User: The target is a phage protein from Tevenvirinae.

Target sequence: MTDITKQELVWITPIEYADRYIVSAANRYFKADGSELIIPCVRHYSREHHHIIDLLLESGQIQSKMAYDLNQGFIDQYSNYWTRKEALIIATNANQIGRHRPKTWPEDELFSEDLY

Starting antibody Fv, numbered sequentially along each chain: VH: EVQLQESGPSLVKPSQTLSLTCSVTGDSVRSNPWSWIRKFPGNKLEYMGYINSEGDTSYHPSLKSRISITRDTSKNQYYLQLNSVTTEDTATYYCASGDLGVWGAGTTVTVSS VL: DIVLTQSPATLSVTPGDSVSLSCRASQSVYNVLHWYQQKSHESPRLLIKYVNELASGIPSRFSGSGSGTDFTLSINSVETEDFGMYFCQQDRDDPFTFGGGTKLEIK

Reply: All structures and binding effects here are computed by a model, not measured.

User: Could you estimate whether heavy P33->F strengthens, weakens or preserves binding?

Reply: Strengthens it greatly, by this estimate. In CDR-H1, proline packs against target Y45 and Y68. Phenylalanine keeps Y68 and trades Y45 for M66, and its larger ring probably fills this hydrophobic patch better. Neighbouring contacts shift too: heavy G98 gains a backbone hydrogen bond to target Y68, while heavy S31 and N32 each lose a hydrogen bond. F33 is carried forward.

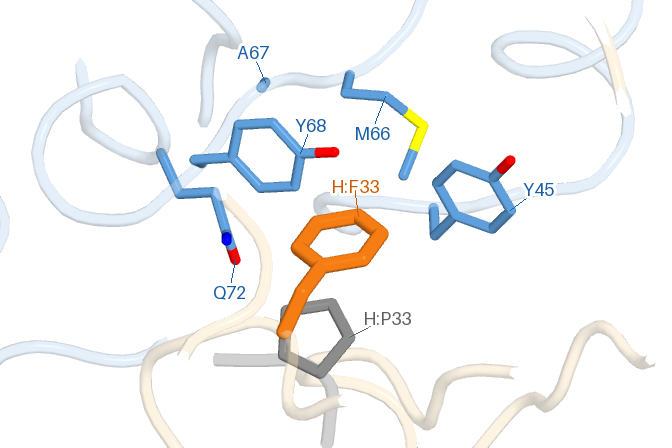
Heavy P33->F beside target Y45, M66 and Y68, with the old side chain gray, the new one orange and target residues blue. Throughout, dashed lines are the polar contacts of just the one model drawn; the text counts only contacts that most of the models share.

User: Is binding enhanced by heavy S53->R?

Reply: No, predicted binding is sharply diminished. This CDR-H2 serine hydrogen-bonds to Q72 on a target strand. With arginine, the model cannot place the antibody reliably, so the new contacts are unknown. A long, charged side chain may not fit where a small polar one does. S53 stays.

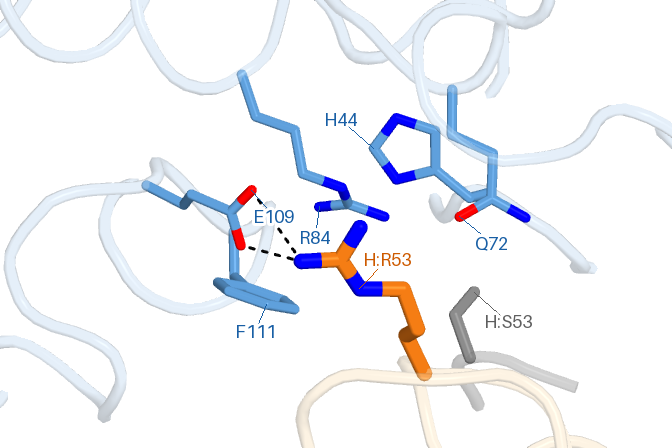
Heavy S53->R with target H44, Q72 and R84.

User: Would you be able to tell me whether heavy N52->L damages the interface?

Reply: Yes, predicted binding suffers. The CDR-H2 asparagine only grazes target Y45, whereas leucine packs against it. That looks like a gain, so the contacts do not explain the result. N52 stays.

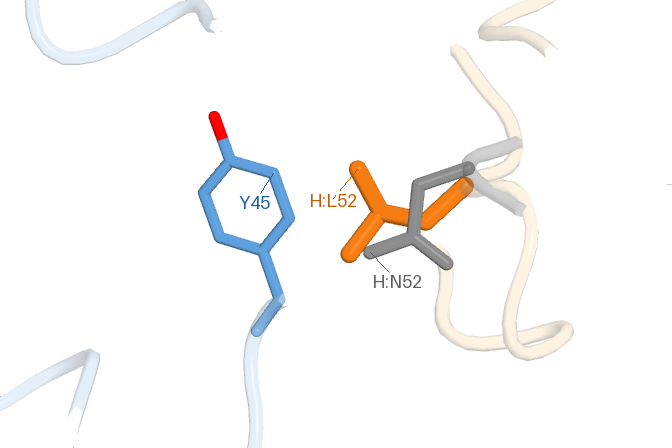
Heavy N52->L next to target Y45.

User: What is your estimate for heavy R30->I?

Reply: Much weaker binding, by this estimate. This CDR-H1 arginine hydrogen-bonds to target T104 and the backbone of W105, packs against F111 and forms a salt bridge with E113. Isoleucine has neither the charge nor the side-chain hydrogen-bond donors, which may be why no dependable complex emerges. R30 stays.

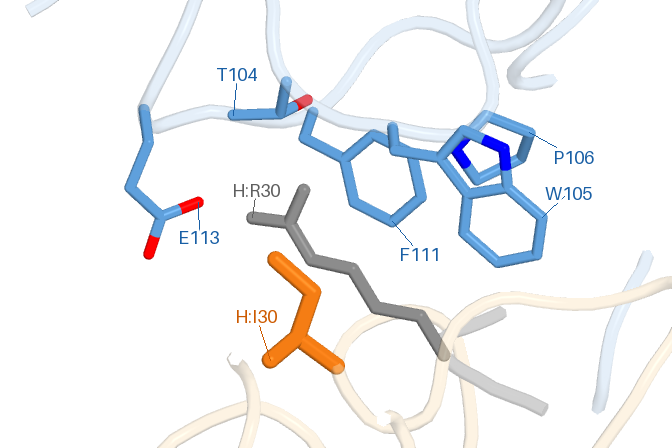
Heavy R30->I among target T104, W105, F111 and E113.

User: Does light V32->T enhance binding?

Reply: No, predicted binding is essentially unaltered. Valine in CDR-L1 rests against target Q63 and S64, and so does threonine. The two have nearly the same branched shape, which seems to matter more here than the added hydroxyl. The best design so far keeps valine.

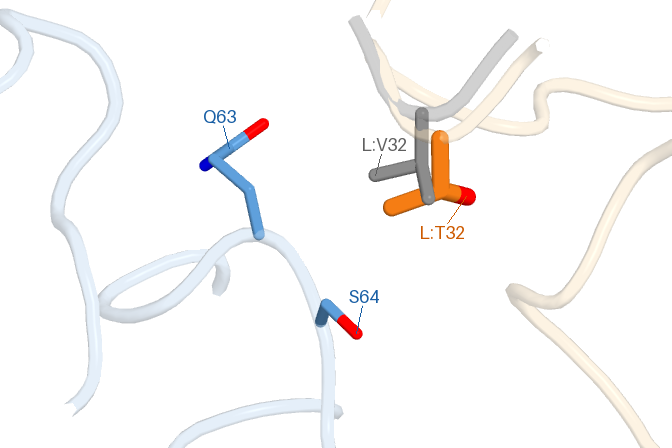
Light V32->T against target Q63 and S64.

User: Does heavy R30->L damage the interface?

Reply: Yes, binding is expected to suffer badly, and the model settles on no trustworthy arrangement. Leucine could in principle pack on target F111, but it cannot supply arginine's bonds to T104, W105 and E113. Hydrophobic bulk alone appears insufficient, and the replacement is dropped.

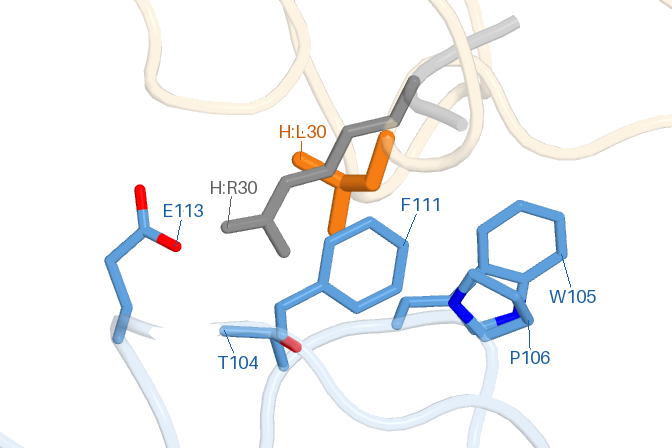
Heavy R30->L with target T104, W105, F111 and E113.

User: Would heavy Y50->D strengthen, weaken or preserve binding?

Reply: Weaken it greatly, by this estimate. The CDR-H2 tyrosine packs against target M66, which heavy F33 also touches. Aspartate makes no consistent contact with the target. It probably strips cover from the methionine and puts a charge beside a nonpolar patch. Y50 stays.

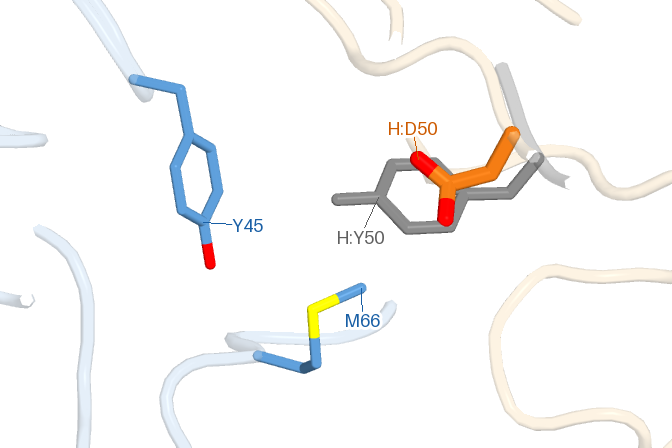
Heavy Y50->D near target Y45 and M66.

User: Is binding enhanced by heavy N32->G?

Reply: No, it is diminished in the prediction. The CDR-H1 asparagine lies against target D69 and hydrogen-bonds to its backbone, while glycine merely brushes Q72. Elsewhere, heavy R30 picks up target P106 and light Y30 picks up G60, but heavy D99 comes near the like-charged target D69. The lost bond and a looser loop could both contribute. N32 stays.

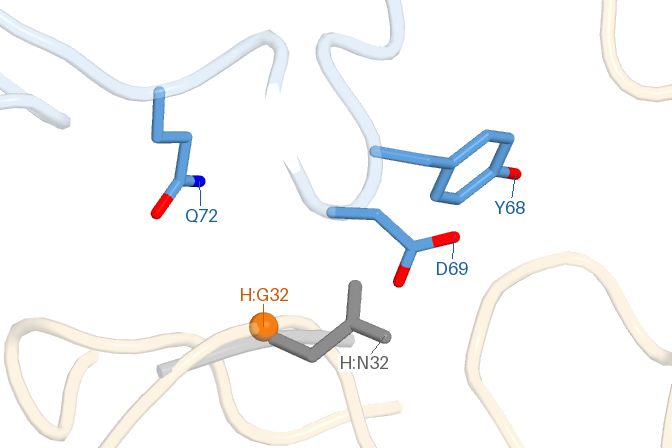
Heavy N32->G beside target Y68, D69 and Q72.

User: Can you tell me whether heavy R30->T harms the interface?

Reply: Yes, predicted binding suffers severely, and the antibody's placement becomes uncertain. Threonine can hydrogen-bond, but it is neutral and probably too short to span target T104, W105 and E113 as arginine does. The arginine remains.

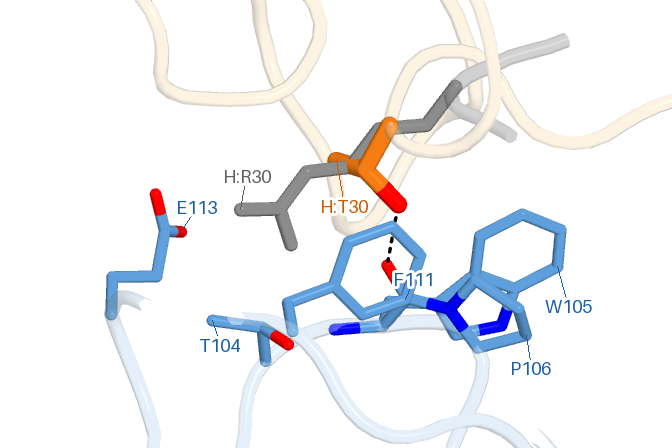
Heavy R30->T with target T104, W105, F111 and E113.

User: What is your best estimate for heavy G98->R?

Reply: It weakens binding greatly, by this estimate. This CDR-H3 glycine hydrogen-bonds to target Y68 through its backbone, and the arginine variant yields no reliable complex. Glycine may permit a close approach or a loop shape that a large side chain prevents. G98 stays.

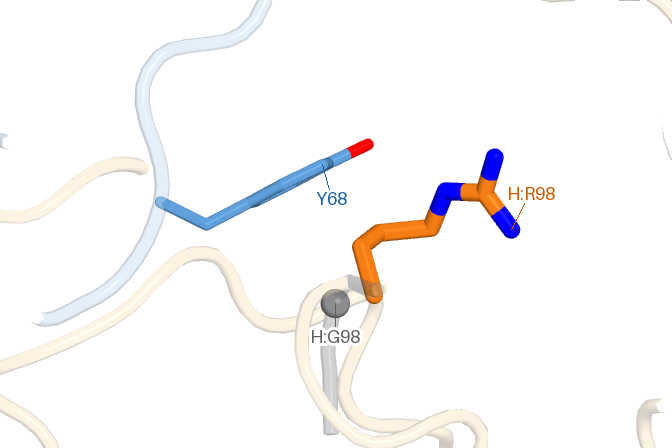
Heavy G98->R next to target Y68.

User: Does heavy R30->Y enhance binding?

Reply: No, computed binding is greatly diminished, with no convincing fit to the target. A ring might seem suited to target W105 and F111, but tyrosine cannot form the salt bridge to E113, and its single hydroxyl is probably a poor substitute for arginine's several donors. It is not kept.

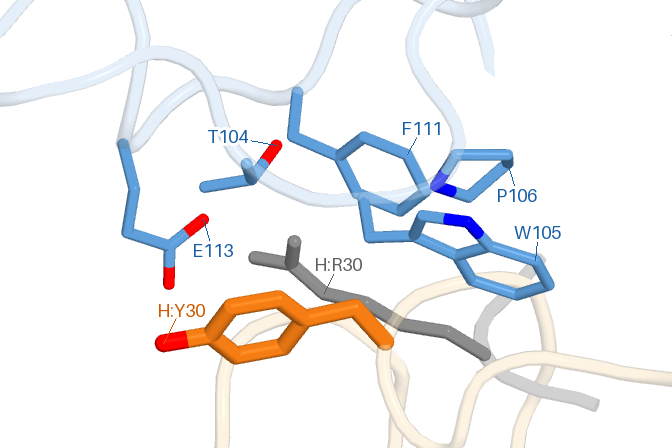
Heavy R30->Y among target T104, W105, F111 and E113.

User: Would heavy S53->N damage the interface?

Reply: No, it is predicted to benefit binding. Asparagine retains serine's hydrogen bond to target Q72, packs against that residue and adds a hydrogen bond to the backbone of H44. Its amide seems just long enough to link the two, without arginine's bulk or charge. N53 joins F33 in the best design so far.

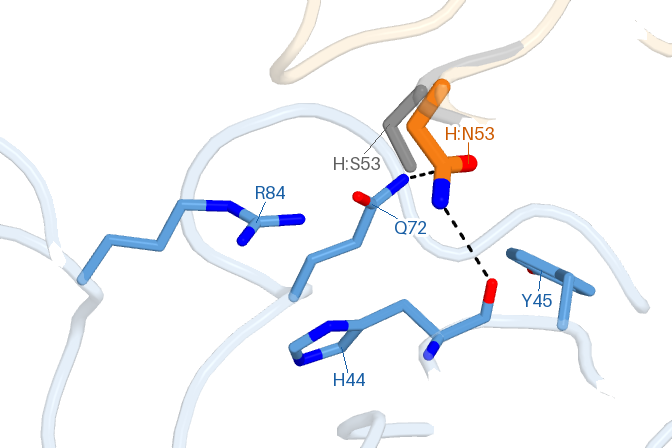
Heavy S53->N with target H44, Y45 and Q72.

User: Does light V32->A strengthen, weaken or preserve binding?

Reply: Weakens it, by this estimate. Alanine hardly reaches target Q63 and S64, where valine packs, and light R92 loses its hydrogen bond to the Q63 backbone. Since threonine is tolerated, this position seems to need enough volume more than a strictly nonpolar surface. V32 stays.

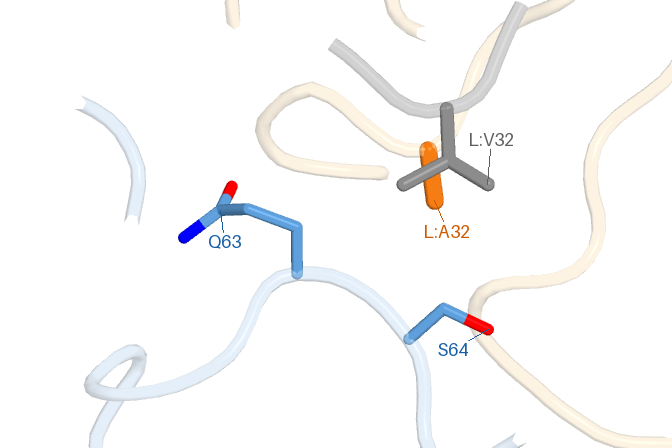
Light V32->A beside target Q63 and S64.

User: With heavy N53 in place, is binding enhanced by heavy R30->Y?

Reply: No, predicted binding again falls steeply, and the complex is left unresolved. Arginine still engages target T104, W105, F111 and E113 in this background, and the extra bond from heavy N53 apparently cannot compensate for losing it. R30 stays.

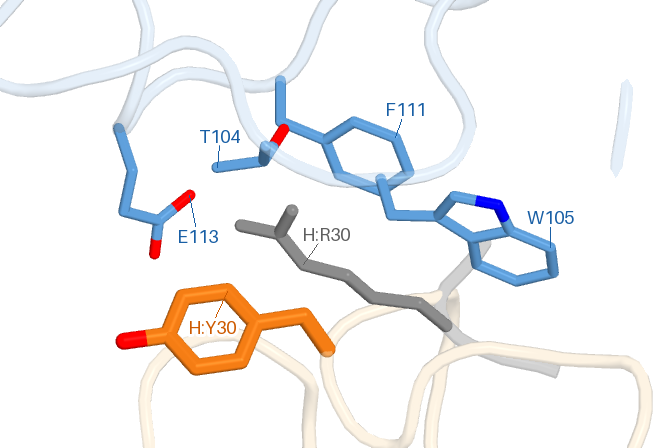
Heavy R30->Y with target T104, W105, F111 and E113.

User: Could you tell me whether heavy S28->Q damages the interface?

Reply: Yes, binding is expected to suffer greatly. Serine and glutamine at this CDR-H1 position both pack against target W105 and P106, so the contacts leave the drop unexplained. The longer side chain might strain the loop that carries heavy R30, but that is a guess. S28 stays.

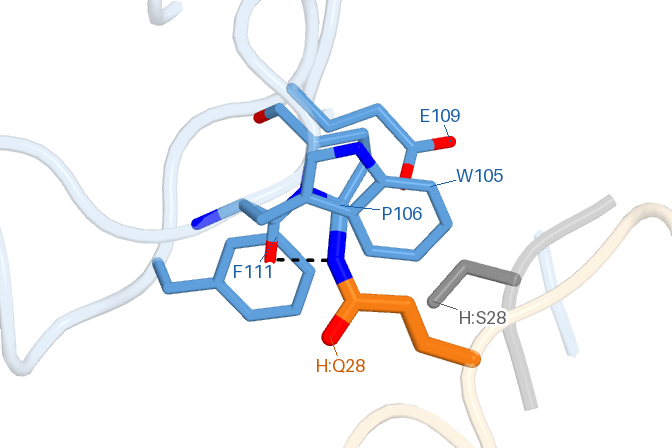
Heavy S28->Q against target W105 and P106.

User: How would you estimate the effect of heavy S31->K?

Reply: It strengthens binding, by this estimate. The CDR-H1 serine hydrogen-bonds to target E109 and touches F111. Lysine forms salt bridges with both D69 and E109, and packs along R84 and E109. A positive charge between two acidic residues plausibly explains the gain.

Elsewhere, heavy N32 gains a backbone hydrogen bond to target Q72, and heavy D56 bonds to target H50. Heavy N53 stops packing on Q72, and heavy G98 loses its bond to target Y68. K31 is carried forward in this step.

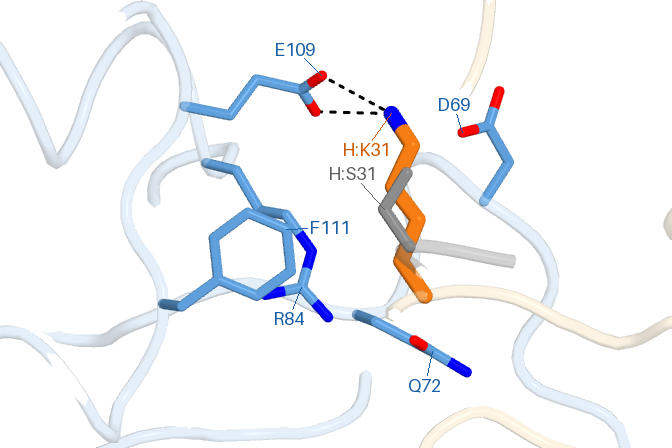
Heavy S31->K with target D69, R84, E109 and F111.

User: Is binding enhanced by heavy F33->Q?

Reply: No, it is greatly diminished in the prediction. In the best design so far, phenylalanine contacts target Y45, M66 and Y68 together. With glutamine, the model finds no credible way to seat the antibody. A flexible polar side chain probably cannot replace a broad nonpolar ring here. F33 stays.

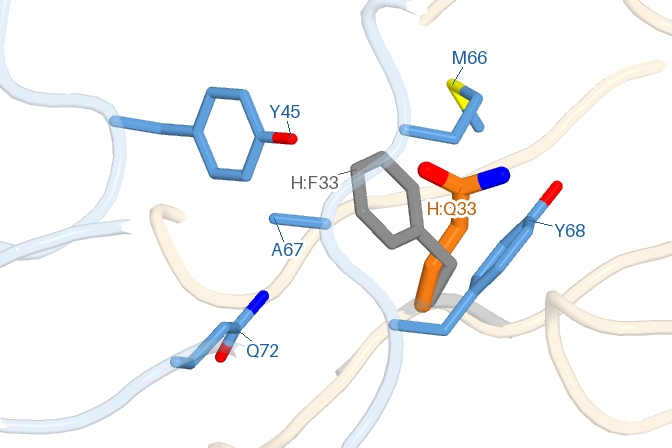
Heavy F33->Q laid onto the earlier design's pose, with target Y45, M66 and Y68.

User: Which design is best overall?

Reply: The one with heavy S31->K/P33->F/S53->N and an unchanged light chain. It is predicted to bind far better than the start, and its interface is modelled with confidence.

Final sequence: VH: EVQLQESGPSLVKPSQTLSLTCSVTGDSVRKNFWSWIRKFPGNKLEYMGYINNEGDTSYHPSLKSRISITRDTSKNQYYLQLNSVTTEDTATYYCASGDLGVWGAGTTVTVSS VL: DIVLTQSPATLSVTPGDSVSLSCRASQSVYNVLHWYQQKSHESPRLLIKYVNELASGIPSRFSGSGSGTDFTLSINSVETEDFGMYFCQQDRDDPFTFGGGTKLEIK

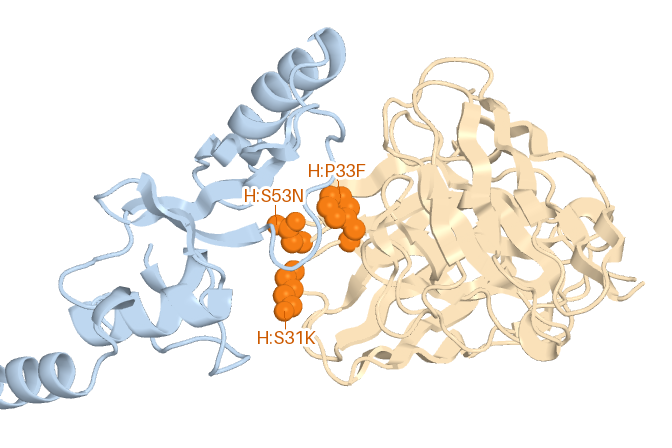
The whole final complex, with the target pale blue, the binder pale orange and the side chains that differ from the start as orange spheres.

User: What does this target want from a binder?

Reply: The predictions favor an interface led by CDR-H1 and CDR-H2. Target Y45, M66 and Y68 suit aromatic packing, with phenylalanine at heavy 33 and tyrosine at heavy 50 covering M66. The acidic residues suit long, positive side chains: arginine at heavy 30 for E113 and the T104 and W105 loop, and lysine at heavy 31 for D69 and E109. Asparagines at heavy 32 and 53 supply hydrogen bonds to the target backbone at D69 and H44, and both also bond to Q72. At light 32, a side chain the size of valine or threonine fits against target Q63 and S64.

The predictions argue against replacing heavy R30 with a neutral residue, putting glutamine at heavy 33 or aspartate at heavy 50, and shrinking position 32 in either chain. They also favor keeping heavy S28, N52 and G98, and avoiding arginine at heavy 53 and 98. Positive charge appears to help where it meets an acidic partner, and extra packing alone does not ensure better predicted binding.